Student: The target is an LSR2-like protein from Actinomycetes: MATKTQVVLIDDLTGDPADTTVKFALDKTEYEIDLSDENATEMRDGLSRYVDAARKVTGGGRRSAPAAKPTYSGYDPAAVRAWAAGQGIEVNARGRIKADVVNKFRAAGN

The starting minibinder is: GGDSSSSRELSAEFFLALILIIAMLKQLERQESPSEEARRTLRELARQLEDLIDAIEREADDKSRPFLLKIARNARRRIRRLERRWNS

Tutor: Nothing here is measured in the lab; every structure and outcome is a computed prediction.

Student: What does F15->L + L16->Q do? The binder's F15 rests against target L13, N39, E42 and M43, and L16 against M43, G46 and L47.

Tutor: This mutant underperforms the starting design in silico by a wide margin. No reliable bound arrangement emerges. Shrinking one hydrophobic side chain and making its neighbor polar probably undermines the packing around target M43.

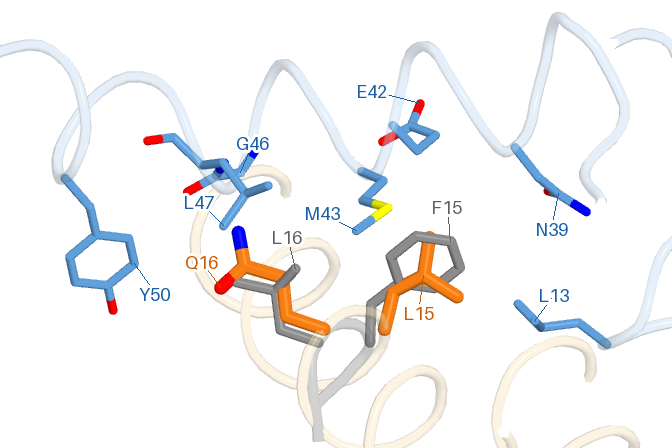
F15->L + L16->Q near target M43, G46 and L47, with old side chains gray, new ones orange and target residues blue. In every panel, a dashed line is a polar contact in that particular model; the text counts only contacts that most of the models share.

Student: And Q27->A + K63->D? Q27 hydrogen-bonds to the backbone of target E30 and touches Y31, while K63 sits in a loop without lasting target contact.

Tutor: The prediction is essentially unchanged, so the starting design remains the current lead. A27 still touches Y31 and D63 makes no lasting contact. The lost hydrogen bond appears dispensable.

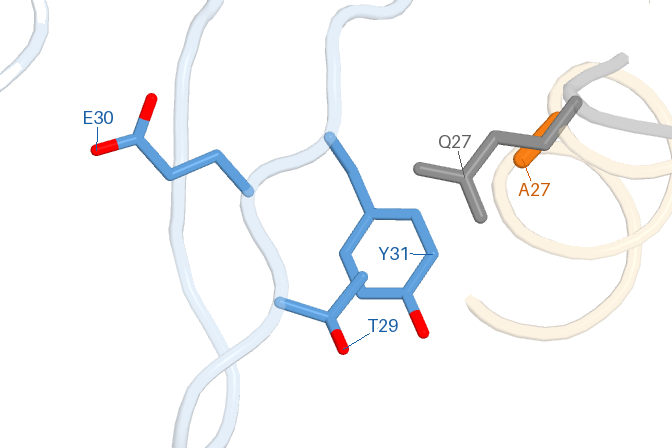
Q27->A beside target T29, E30 and Y31.

Student: What about E9->F + L16->Y? E9 forms a salt bridge with target R49, and L16 lies on the helix carrying M43.

Tutor: The pair is predicted to destabilize the complex severely. F9 has no steady partner. Y16 packs against target G46 and hydrogen-bonds to its backbone, but loses M43 and L47. New salt bridges elsewhere don't compensate, perhaps because the bulky ring spoils a close hydrophobic fit.

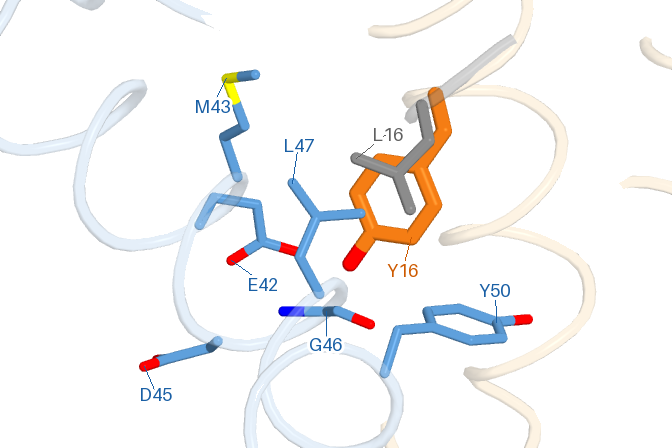
L16->Y near target M43, G46 and L47.

Student: E9->D + I22->H shortens that same glutamate and replaces an isoleucine lying against target D12 and L13. How does it fare?

Tutor: It runs level with the current lead in silico. H22 keeps the L13 contact and hydrogen-bonds to the D12 backbone. D9 no longer reaches R49, and binder R78 loses its salt bridge to D12, so either neither bridge is essential or the histidine compensates.

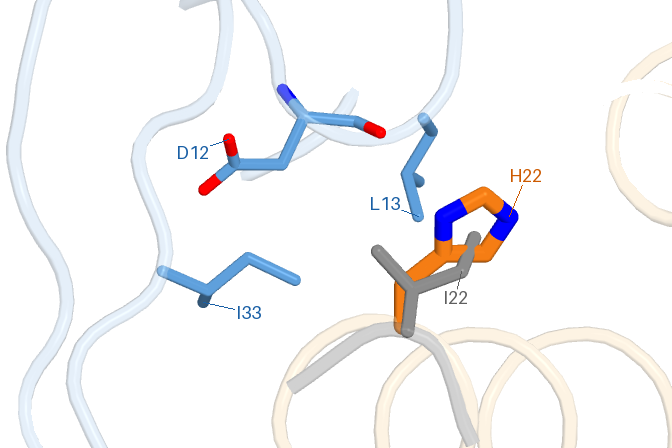
I22->H beside target D12, L13 and I33.

Student: What happens with A12->G + L16->M? The binder's A12 just grazes target G46, which L16 also touches.

Tutor: Predicted stability stays about the same. G12 loses that faint contact, while M16 keeps all of leucine's partners: M43, G46 and L47. A flexible hydrophobic chain seems able to fill the same space.

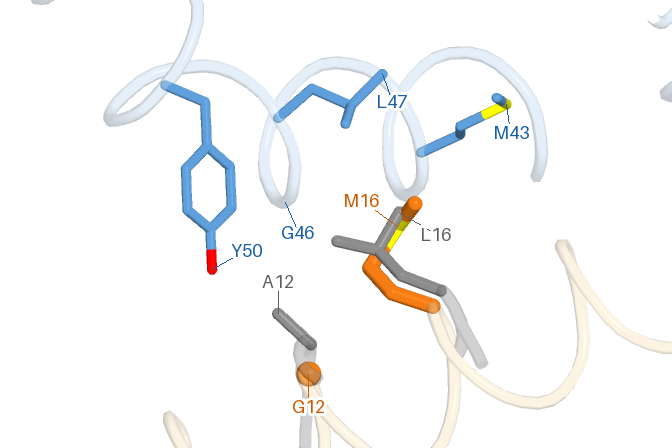
A12->G + L16->M near target M43, G46, L47 and Y50.

Student: And K26->Q + R30->L? The binder's K26 forms salt bridges with target D12 and D34, and its R30 has no regular partner.

Tutor: Here the mutant underperforms heavily in silico. Q26 manages only a hydrogen bond to D12, L30 finds no partner, and binder R78 loses its bridge to D12. Removing two positive charges near an acidic patch is the likely cost.

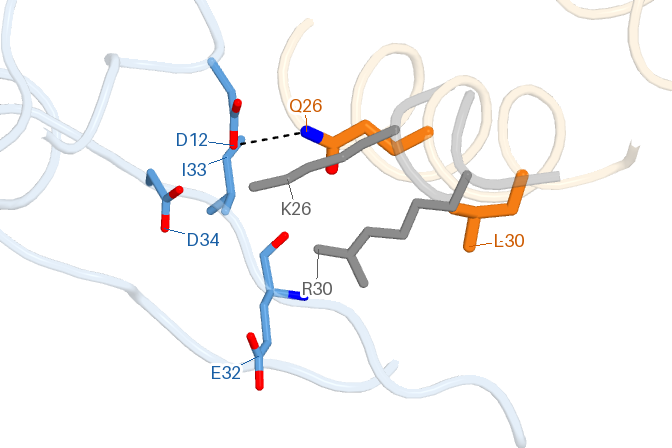
K26->Q + R30->L near target D12, E32 and D34.

Student: How about I19->V + N74->D? I19 nestles among target L13, F24, I33 and M43, and N74, on the binder's third helix, hydrogen-bonds to the L13 backbone.

Tutor: These swaps are predicted to destabilize the complex. The shorter V19 loses F24 and I33, D74 loses the hydrogen bond, and the bridge from binder R78 to target D12 disappears. Looser packing and an added negative charge could both contribute.

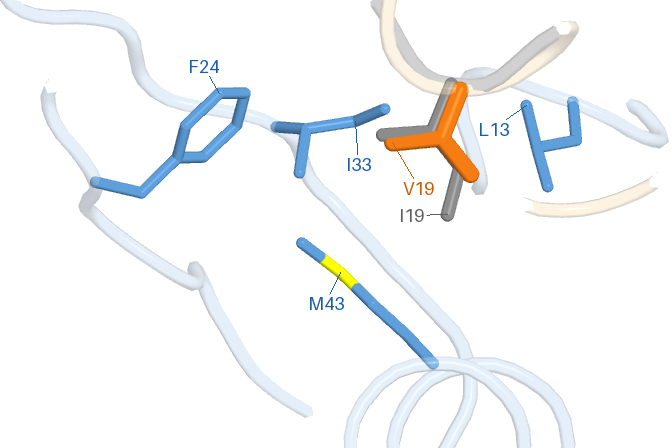
I19->V among target L13, F24, I33 and M43.

Student: What if it's I19->V + M24->Y? The binder's M24 leans on target Y31.

Tutor: That also underperforms the current lead in silico. Y24 keeps the Y31 contact, while V19 again falls short of target F24 and I33. The repeated loss points toward valine being too small, though it never appears alone.

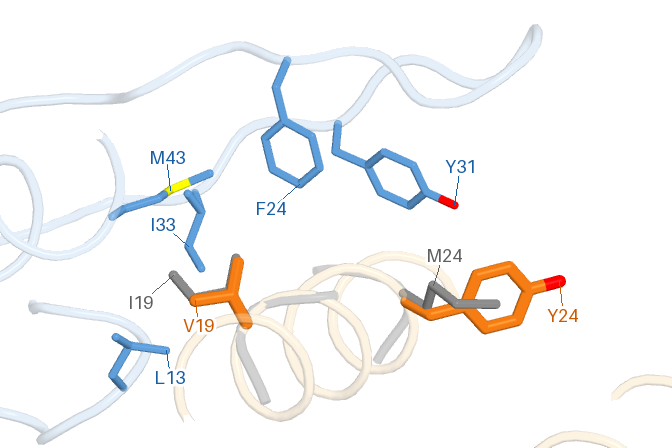
I19->V + M24->Y near target F24, Y31 and I33.

Student: What does I71->A + R78->M do? On the third helix, I71 touches target L13, while R78 forms a salt bridge with D12 and hydrogen-bonds to its backbone.

Tutor: The predicted complex is less stable. A71 still touches L13, but M78 gives up both links to D12, and extra packing by binder I19 and F67 doesn't make up the difference. The third helix probably holds this target loop less firmly.

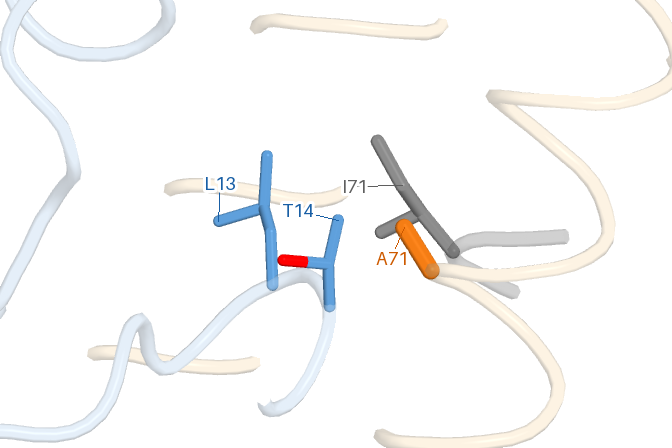
I71->A beside target L13 and T14.

Student: And L16->F + L20->H? L20 sits a helical turn beyond L16, against target L26 and Y31.

Tutor: A large destabilization is predicted, with no dependable placement of the binder. A rigid ring at 16 and a more polar one at 20 may both fit this hydrophobic surface poorly.

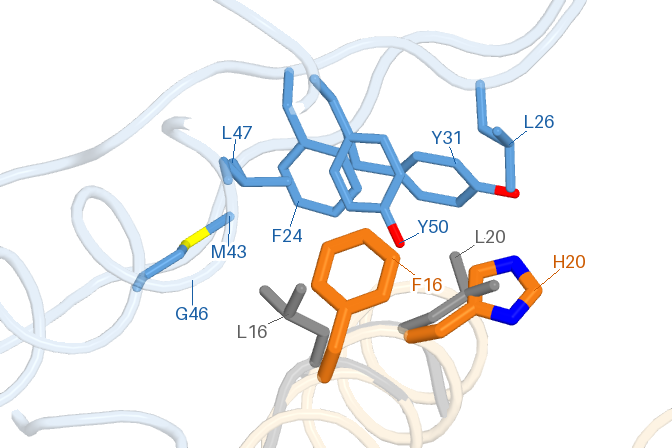
L16->F + L20->H near target L26, Y31, M43 and L47.

Student: F15->L + I19->T changes two residues that both touch target L13 and M43. What follows?

Tutor: In silico, it underperforms. L15 retains only target E42, and T19 keeps L13 and M43 but loses F24 and I33. Both side chains are smaller and threonine is polar, so the center of the interface is probably underfilled.

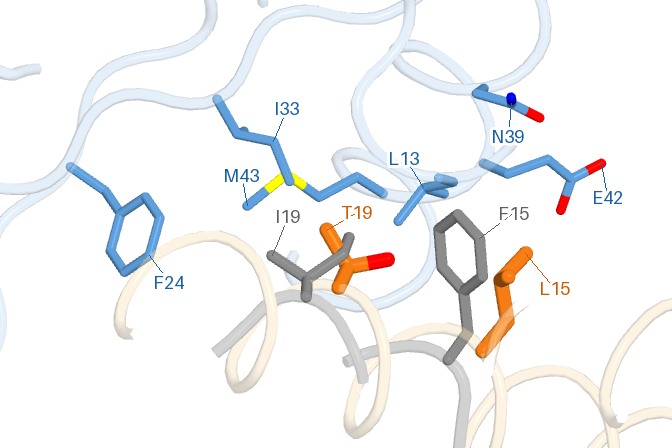
F15->L + I19->T among target L13, F24, I33, E42 and M43.

Student: What about A12->M + A23->M? A12 brushes target G46, and A23 lies against target F24 and Y31.

Tutor: The mutant is predicted to destabilize the complex strongly. M12 packs against G46 and M23 adds target I33, but binder M24 loses Y31, and binder K26 and K70 pick up new partners. That rearrangement suggests the added bulk pushes the binder out of position.

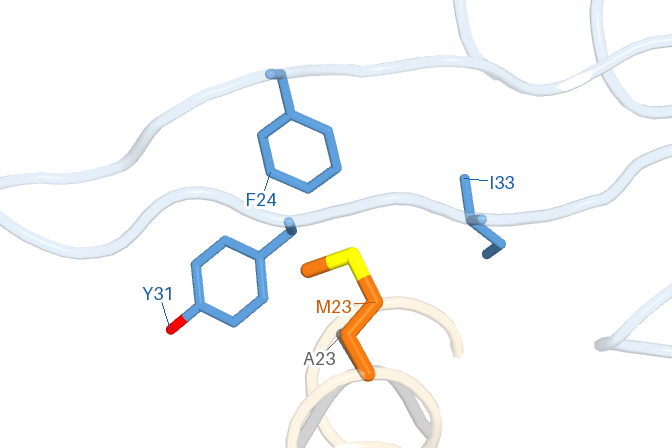
A23->M near target F24, Y31 and I33, with the old binder laid onto the new pose.

Student: And A12->Q + L16->T, at the two positions facing target G46?

Tutor: The current lead outperforms this one in silico. Q12 packs against G46, but T16 only skims G46 and L47 and loses M43. Threonine is probably too short and polar to stand in for leucine.

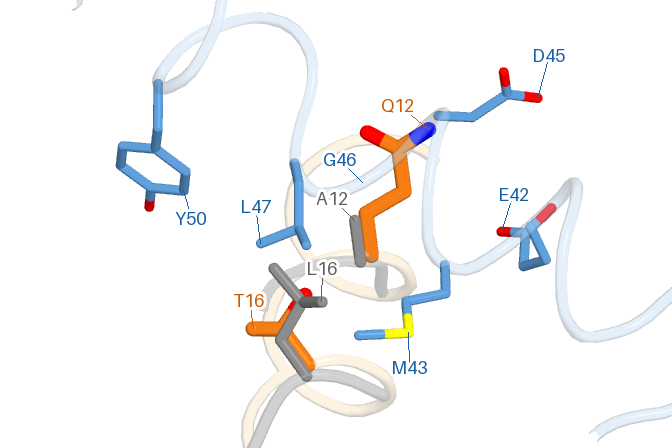
A12->Q + L16->T near target M43, G46 and L47.

Student: How does E9->A + L16->F fare? It replaces the partner of target R49 and the leucine on M43, G46 and L47.

Tutor: It underperforms sharply in silico. A9 loses R49, and F16 touches M43 and L47 but not G46. Losing the R49 bridge was tolerated in the D9 mutant, so the ring is the likelier cause. Every mutant with an aromatic residue at 16 falls far behind.

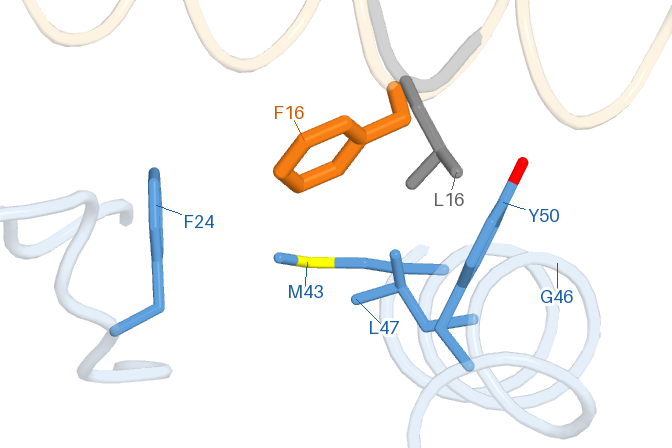
L16->F near target F24, M43, G46 and L47.

Student: What about E9->Q + F15->M? That alters the R49 partner again, plus the ring spanning target L13, N39, E42 and M43.

Tutor: The prediction is a destabilized complex. Q9 hardly reaches R49, M15 keeps only L13, and binder L16 slips off target G46. Methionine, like leucine, seems unable to cover the surface that phenylalanine's broad ring does.

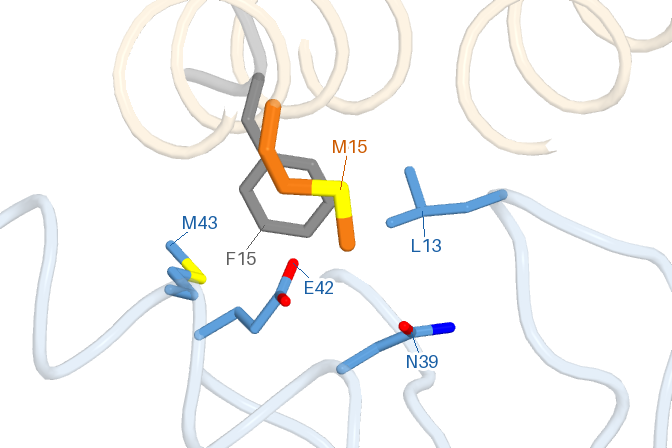
F15->M near target L13, N39, E42 and M43.

Student: And E9->R + N74->H? E9 pairs with target R49, and N74 hydrogen-bonds to the backbone of target L13.

Tutor: This mutant outperforms the starting design in silico and becomes the current lead. H74 packs against target L13 and T14 in place of the hydrogen bond, while R9 sits near the like-charged R49. The histidine's packing may help, as may extra positive charge against an acidic target. The contacts show no benefit from R9, and neither swap can be credited alone.

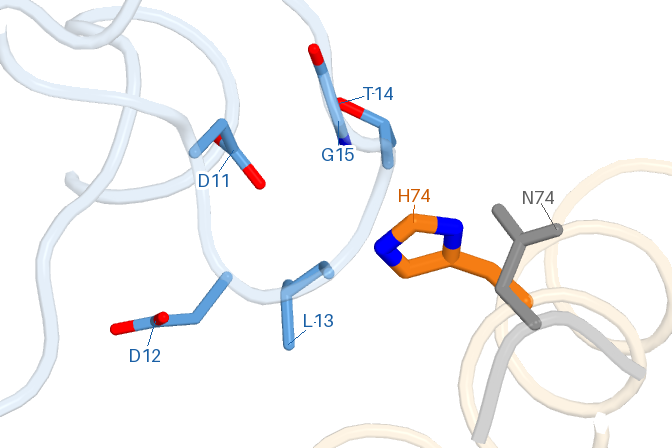
N74->H beside target D12, L13 and T14.

Student: On that lead, what does F67->K + K70->R do? Both are on the third helix, where F67 now only brushes target T14 and N39, and K70 has no lasting contact.

Tutor: Together they are predicted to stabilize the complex further, and both are kept. K67 forms salt bridges with target E38 and E42 and hydrogen-bonds to N39. R70 packs against target T14 and pairs with D16, while binder I19 gains L35. Long, positive side chains probably suit this acidic rim better than a loosely placed ring does.

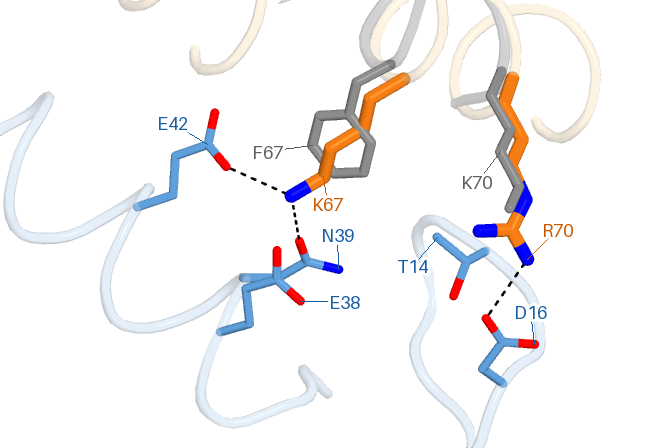
F67->K + K70->R near target T14, D16, E38, N39 and E42.

Student: Which design is best overall?

Tutor: The one carrying E9->R + F67->K + K70->R + N74->H, which outperforms the start in silico and has a confidently predicted interface: GGDSSSSRRLSAEFFLALILIIAMLKQLERQESPSEEARRTLRELARQLEDLIDAIEREADDKSRPKLLRIARHARRRIRRLERRWNS

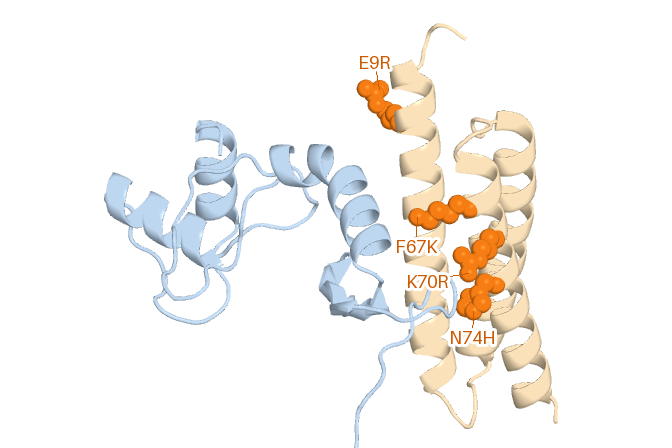
The final complex, with the target pale blue, the binder pale orange and side chains that differ from the start as orange spheres.

Student: So what does this target want from a binder?

Tutor: The predictions favor a snug hydrophobic core with positive charges around it, though paired swaps leave each position's role an inference. On the binder's first helix, they favor phenylalanine at 15, leucine or methionine at 16, isoleucine at 19, leucine at 20 and a small residue at 23. These cover target L13, F24, L26, Y31, M43 and L47.

Around that core, they favor binder K26 and R78 facing target D12, K67 facing E38 and E42, R70 facing D16, and H74 against L13 and T14. Positions 9, 22 and 27 look more forgiving.

They disfavor aromatic or polar residues at 16, smaller ones at 15 or 19, added bulk at 12 and 23 together, and stripping positive charge from beside the target's acidic patches.